# Side-chain substitutions in a minibinder against an LPD29 domain-containing protein

A surface that mixes aromatic rings with acidic and basic groups poses a double problem: a binder must cover the nonpolar patches while compensating any charges it removes from water. The site considered here, on an LPD29 domain-containing protein from Burkholderia pseudomallei, is such a surface. All structures and binding effects below come from computation, not measurement.

Target sequence: MTTQRMTVAQTASLIRRSVKEAFPDVKFHVRSQSDSGGASVSVEWLDGPNQAQVETIAHRFRAAYFDGSIDDQGSRLATFDGRETRFGADFVHCQRSFSRTFCEKFLARFRGKVEGLRIAGRDDRAWIDADDFDSATSVHRKMCRHSDRLSPQKSPTAERVRAVWDDGYSDSLHVAALRETA

Starting 66-residue minibinder: MKPGETPEQNRLRLSHILLNLDNWLYSLGREMAETPKGSRRYRKLEAHYQSVAKEFREYAEESKKS

Backbone model:
Amino acid sequence: MTTQRMTVAQTASLIRRSVKEAFPDVKFHVRSQSDSGGASVSVEWLDGPNQAQVETIAHRFRAAYFDGSIDDQGSRLATFDGRETRFGADFVHCQRSFSRTFCEKFLARFRGKVEGLRIAGRDDRAWIDADDFDSATSVHRKMCRHSDRLSPQKSPTAERVRAVWDDGYSDSLHVAALRETA
Amino acid sequence: MKPGETPEQNRLRLSHILLNLDNWLYSLGREMAETPKGSRRYRKLEAHYQSVAKEFREYAEESKKS
Repeated sequence: MTTQRMTVAQTASLIRRSVKEAFPDVKFHVRSQSDSGGASVSVEWLDGPNQAQVETIAHRFRAAYFDGSIDDQGSRLATFDGRETRFGADFVHCQRSFSRTFCEKFLARFRGKVEGLRIAGRDDRAWIDADDFDSATSVHRKMCRHSDRLSPQKSPTAERVRAVWDDGYSDSLHVAALRETA
Repeated sequence: MKPGETPEQNRLRLSHILLNLDNWLYSLGREMAETPKGSRRYRKLEAHYQSVAKEFREYAEESKKS
């Protein structure tokens, strides 16, 4: 009985490796931090996969509970290589930035349909501007969900994680469910 | 308004902030929907959501003055 505990920095390193394995042509910036609200990992990148695609991989490394308490309120540990593991990231935040080229390609879909759409910002940090902010918001939300048609490759690192017991935090397989039939 | 900003620079800055906060709220909302409401994790996500939502409202009010 040896539960492996990981720091937020160690957890960030695993996340970094996993997203790079799944999207090898995408450059990710992965950072960790701790504050009074908890330990978190941020995952940032330009263009490419949408947020949900990256989250499917990165969220496997979320902690099941906050503050590091063992068995807090029935929370379960994940396994990493079959060893019970407490990952150090309470939150994993994924944020995509957009190039002007990405925005231009996306806006072509609305040519002649929505007036006053413009691209604002730098070449590597662009957004949709509009005369009417509600229009800008609506189009921007659609862009945030748009994928550059990338499919994730298998991530050997992410596949080493299995949830031991699930209280609704993980999308991984539930190892504890197999033992639960006993 | 930042010192030395034109009104248009101010509007663009606020627009970008509001769009980023809107996306953050969407992401937190999705994560909350996947999390049991009685859990400690849900309460932490909800606190984050409320903090971001407050920031959004403050910038939205500032934007209306532009």

Each mutant is made from, and compared with, the current lead, initially the starting design. Substitution positions always refer to the binder.

## The two helices and their connecting loop

The first mutant carries H to Y at position 16, L to I at 18 and R to K at 41. The predicted verdict is strongly destabilizing for binding. In the current lead, binder H16 rests against target R125 and W127, binder L18 meets target F133, and binder R41 hydrogen-bonds to the target D90 backbone. The mutant cannot be placed reliably, so the responsible substitution is unknown.

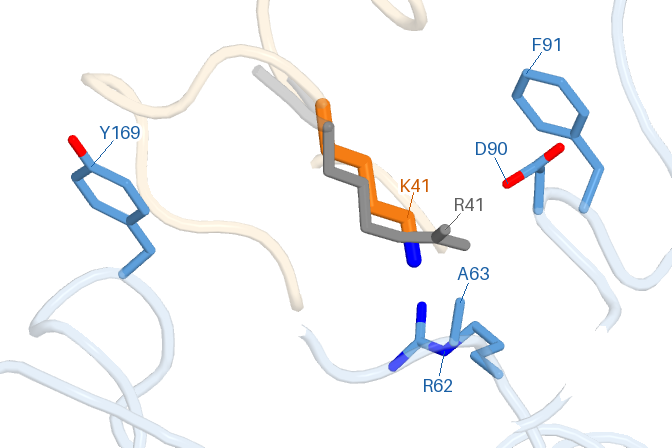
R to K at position 41 is shown with target R62, D90 and F91, with the old side chain gray, the new one orange and target residues blue. These views use one predicted model apiece and draw its polar contacts as dashes; some don't hold up in repeat predictions, and the text doesn't count them.

The predicted effect of D to Q at position 22, S to L at 39 and L to F at 45 is a large reduction in binding. No dependable complex emerges. Glutamine lacks the charge that pairs binder D22 with target R141, and phenylalanine enlarges a side chain already touching target F91. Either could matter, whereas binder S39 has no persistent contact to lose.

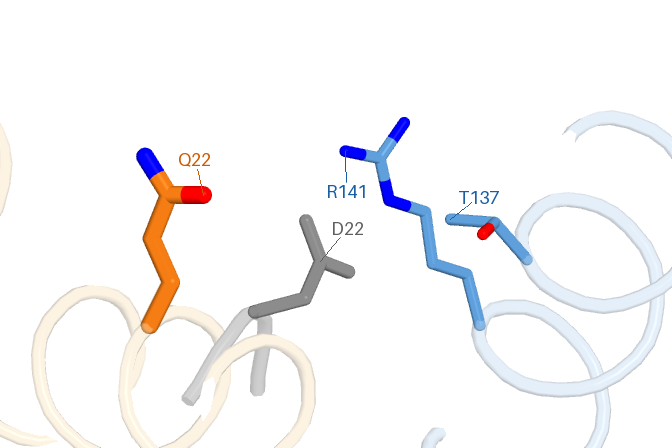
D to Q at position 22 is overlaid on the earlier design's pose beside target T137 and R141.

With S to F at position 15, R to Y at 41 and K to A at 44, the modelled mutant looks like neither a better nor a worse binder, and is not retained. Binder F15 covers target D129, A130, F133 and A136, where serine made only glancing contact. However, position 41 loses its hydrogen bond, and binder positions 44 and 45 loosen against target F91. Gains and losses may cancel.

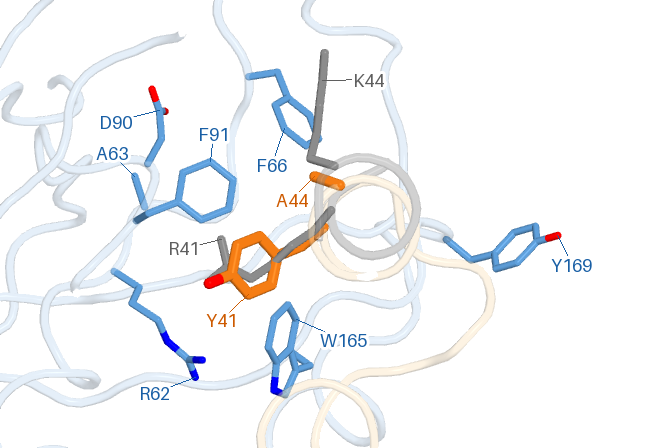
R to Y at position 41 and K to A at 44 appear with target R62, F66, D90 and F91.

For L to E at position 19 with D to P at 22, predicted affinity declines sharply. Binder L19 ordinarily nestles among target W127, F133, T137 and H140, where burying a carboxylate is probably costly. Proline removes the salt bridge to target R141 and may distort the binder's first helix. No reliable bound structure distinguishes these explanations.

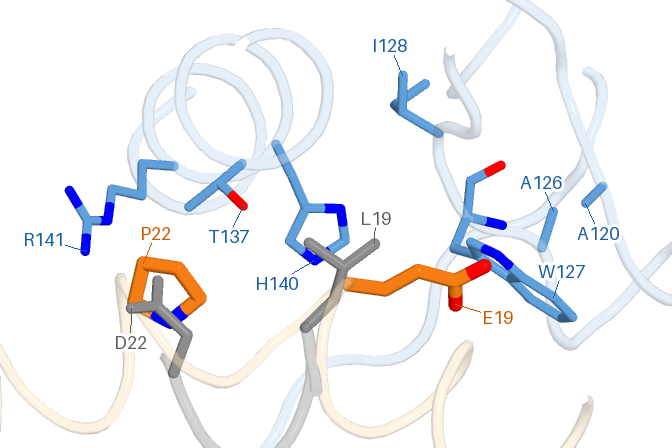
L to E at position 19 and D to P at 22 are superposed on the earlier pose with target W127, T137, H140 and R141.

Substituting D to M at position 22 and E to D at 34 is predicted to render the binder far less potent at binding. Its placement becomes uncertain. Binder E34 only grazes target R62, so losing the charge opposite target R141 is the likelier cause.

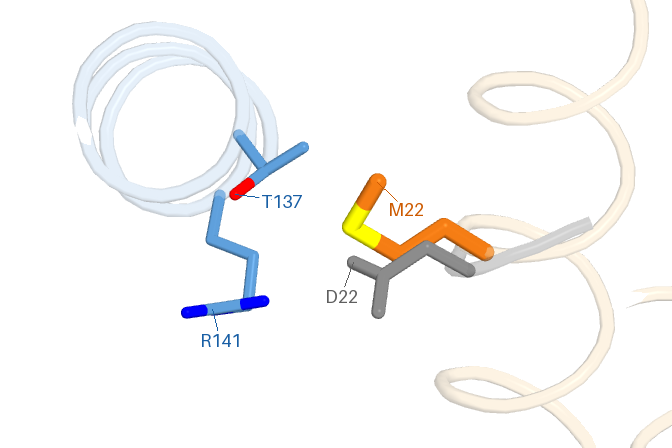
D to M at position 22 is drawn beside target T137 and R141.

For L to A at position 12, R to L at 30 and E to D at 31, the computed verdict is severe destabilization of binding. Alanine shrinks the side chain lying against target W127 and D129, leucine cannot keep the salt bridge to target E55, and aspartate shortens the acid paired with target R62. Without a credible complex, their contributions remain unresolved.

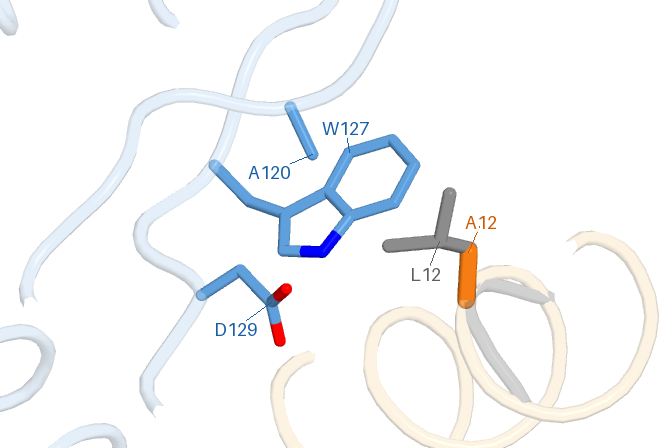
L to A at position 12 is laid onto the earlier pose near target A120, W127 and D129.

The expected effect of Y to F at position 26, E to L at 34 and K to H at 44 is reduced binding. Binder F26 loses both the hydroxyl hydrogen bond and the packing that tyrosine makes with target R145. Binder H44 only skims target F91, and binder S27 loses its hydrogen bond to target Q51. Weakening along both helices plausibly explains the decline.

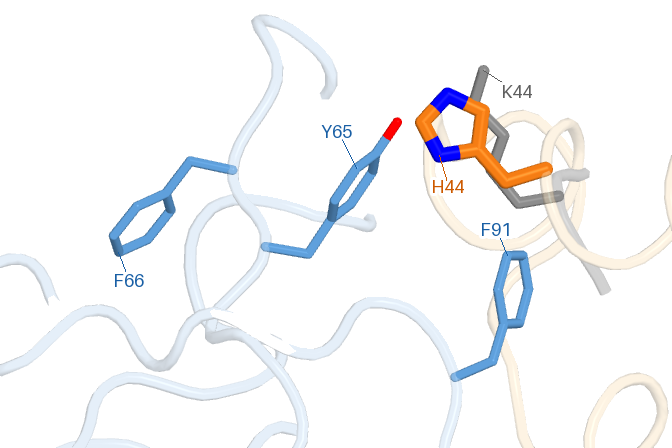
K to H at position 44 appears with target Y65, F66 and F91.

## The surface around target F133 and Q95

The mutant with L to V at position 18 and T to L at 35 looks, in the prediction, like a worse binder than the current lead. Binder V18 still touches target F133, and position 35 remains without a stable contact. Target F133 loses binder L19 but gains binder A60, suggesting shifted packing, although the contacts do not clearly explain the result.

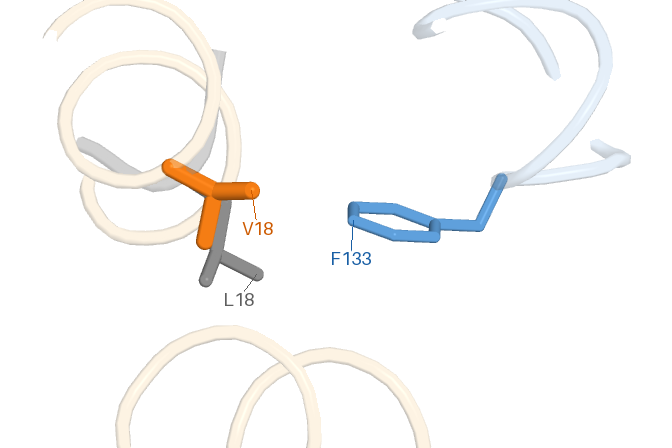
L to V at position 18 is shown with target F133.

For K to N at position 2 with S to R at 15, predicted affinity improves, and this mutant becomes the current lead. Binder R15 forms a salt bridge with target D129, hydrogen-bonds to the target A130 backbone and lies against target F133 and A136. Arginine's long stem and charged tip appear suited to this mixed patch. Position 2 has no lasting contact, making position 15 the probable source of the gain, though it is not tested alone.

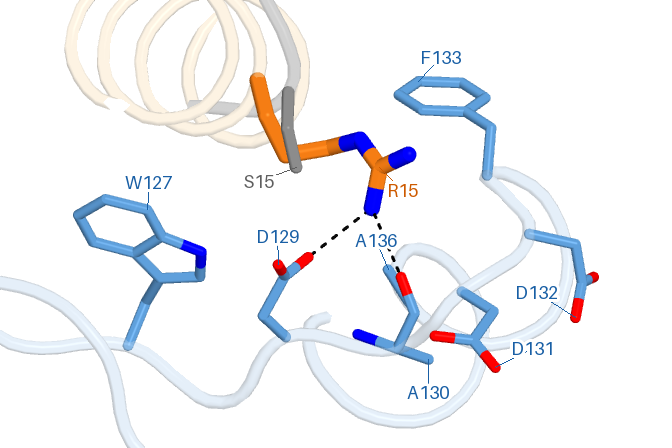
S to R at position 15 is drawn with target D129, A130, F133 and A136.

Together, N to R at position 20, E to D at 31 and R to K at 40 are predicted to render the binder more potent at binding, and all are carried forward. Binder R20 packs against and hydrogen-bonds to target Q95, which asparagine scarcely reaches, despite the nearby positive charge of target R125. Binder D31 preserves the salt bridge to target R62, while binder K40 gains packing and a backbone hydrogen bond with target D67. Either new attachment may help. Aspartate at 31, also present in an earlier unfavorable mutant, is evidently tolerated here.

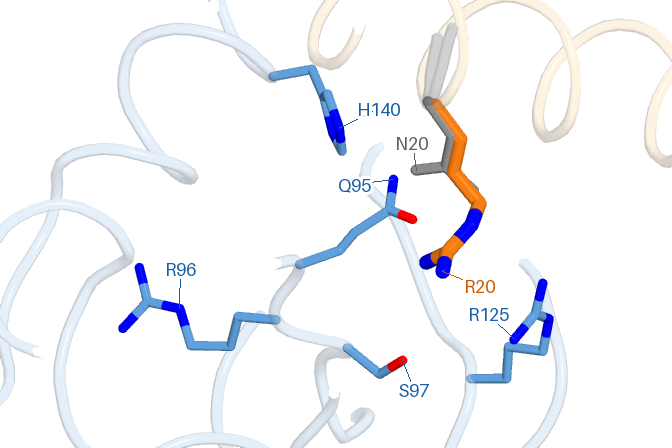
N to R at position 20 appears with target Q95, R125 and H140.

## The flanks of the interface

For R to Q at position 11, G to N at 38 and R to Y at 41, the predicted verdict is stabilizing for binding, giving a new current lead. Binder Y41 keeps the hydrogen bond to the target D90 backbone, meets target A64 and removes a positive charge near target R62. Binder Q11 gives up a salt bridge to target D129 but also removes a charge near target R118; binder N38 has no stable contact. Reduced repulsion may contribute, although tyrosine at 41 also occurs in the earlier neutral mutant and cannot take sole credit.

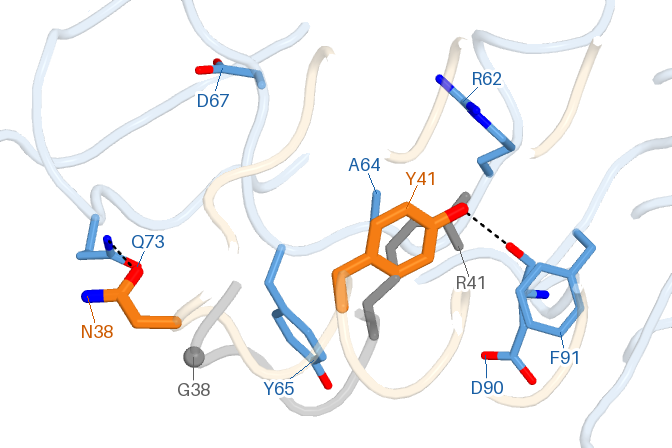
R to Y at position 41 and G to N at 38 are shown with target R62, A64, Y65 and D90.

The computed effect of L to I at position 12 and P to Y at 36 is a large reduction in binding. In the current lead, binder L12 contacts target W127 and binder P36 contacts target F66. Altered branching or lost loop rigidity could disturb this fit, but the mutant has no trustworthy placement.

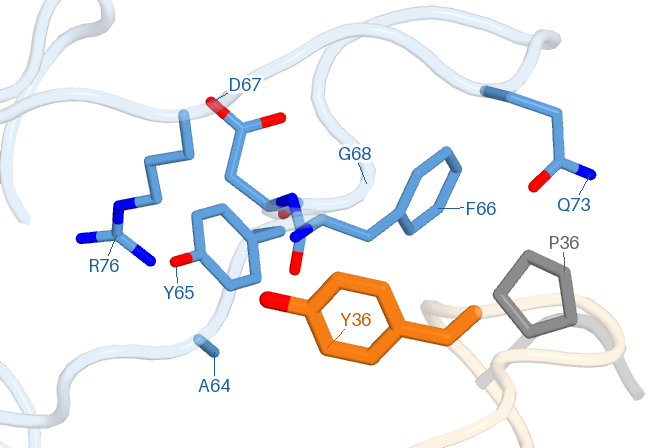
P to Y at position 36 is overlaid on the earlier pose near target Y65, F66 and D67.

## The middle of the binder's first helix

With L to R at position 19, W to D at 24 and H to F at 48, the modelled mutant looks like a far worse binder. No convincing complex forms. Charges replace the leucine beside target W127 and F133 and the tryptophan against target H93, probably sacrificing nonpolar packing. The changed ring facing target F91 cannot be judged separately.

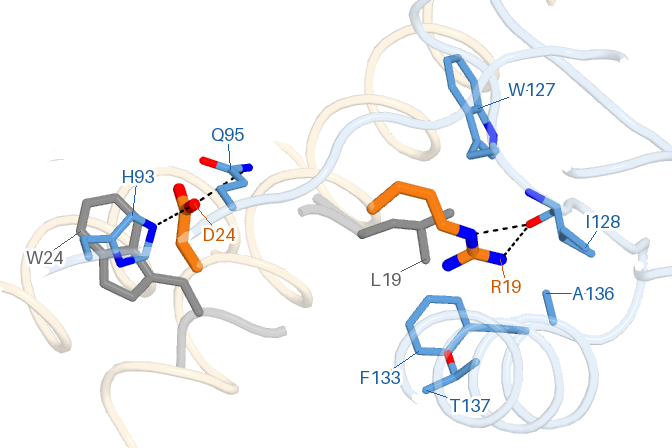
L to R at position 19 and W to D at 24 appear with target H93, W127 and F133.

For L to W at position 18, L to T at 19 and R to L at 20, expected affinity declines steeply. Tryptophan may crowd target F133, threonine offers less nonpolar surface, and leucine cannot reproduce arginine's hydrogen bond to target Q95. These are inferences from the current lead, since the mutant's bound geometry is uncertain.

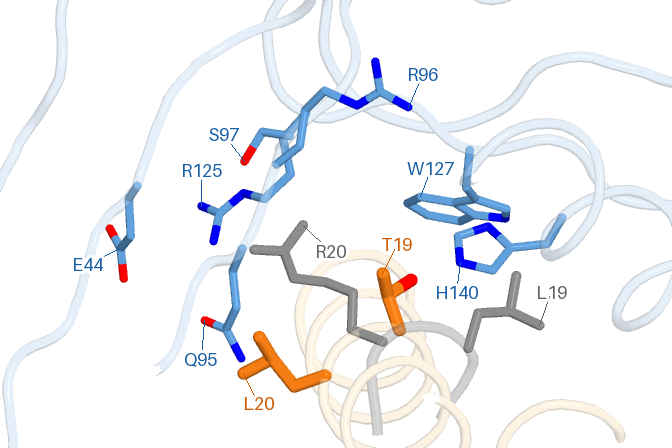
L to T at position 19 and R to L at 20 are drawn with target Q95, W127 and H140.

Substituting R to F at position 15, H to Q at 16 and R to G at 20 is predicted to render the binder much less potent at binding. Binder F15 retains target F133 but loses the salt bridge to target D129 and the hydrogen bonds to the target A130 and D131 backbone. Binder G20 hardly reaches target Q95 and may weaken the helix, while binder Q16 keeps histidine's partners. The lost polar interactions are a plausible cause.

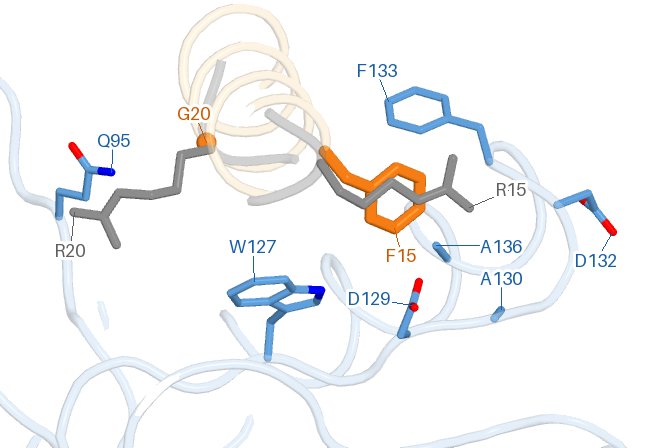
R to F at position 15 and R to G at 20 appear with target Q95, D129, A130 and F133.

For L to E at position 12, L to H at 19 and R to K at 30, the computed verdict is strongly destabilizing for binding. Binder H19 keeps leucine's neighbors and adds a hydrogen bond to the target I128 backbone, and binder K30 pairs with target E55. Meanwhile, binder R15 leaves target F133 and binder N23 loses its bond to target R145. These contacts alone do not explain so large a decline; dehydrating binder E12 and H19 against target W127 may be costly.

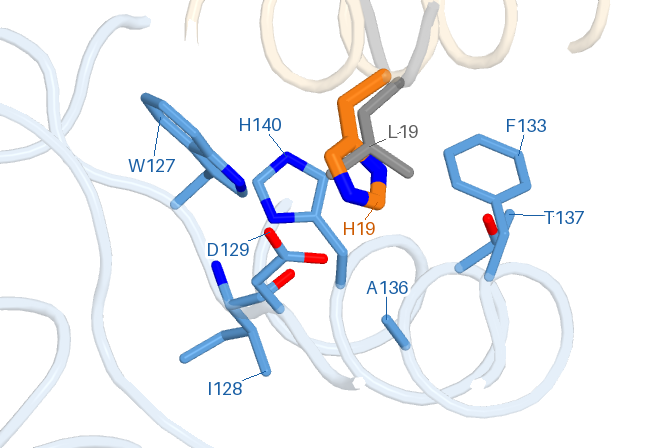
L to H at position 19 is shown with target W127, I128, F133 and H140.

## The interface as a whole

The best design carries N2, Q11, R15, R20, D31, N38, K40 and Y41. Its interface is confidently modelled, and it is predicted to bind far better than the starting design.

Final sequence: MNPGETPEQNQLRLRHILLRLDNWLYSLGRDMAETPKNSKYYRKLEAHYQSVAKEFREYAEESKKS

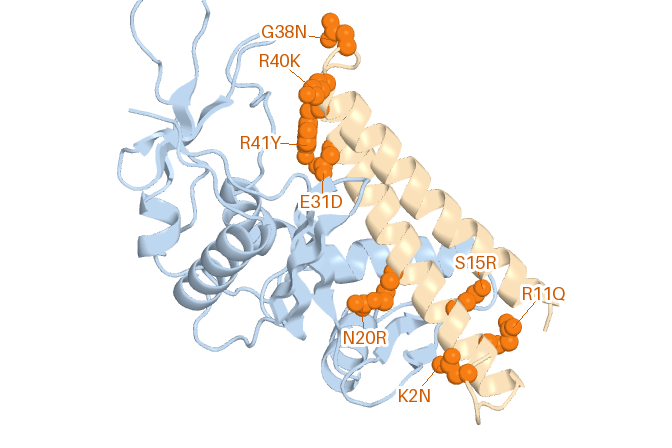
The final complex shows the target in pale blue, the binder in pale orange and side chains that differ from the start as orange spheres.

The predictions favor a first helix with leucines at positions 12, 18 and 19 against target W127 and F133, with binder H16 alongside. They favor arginine at 15 for target D129 and the adjoining backbone, a long hydrogen-bond donor at 20 for target Q95, and acids at 22 and 31 for target R141 and R62. Binder W24 covers target H93, while binder N23, Y26 and S27 engage the region of target Q51 and R145. On the second helix, an uncharged tyrosine at 41 accompanies binder K44, L45 and H48 around target F91.

The predictions disfavor polar or charged residues at 19, loss of the acid at 22, and even conservative reshaping of the leucines at 12 and 18. Because every mutant combines substitutions, each of these positional preferences remains an inference.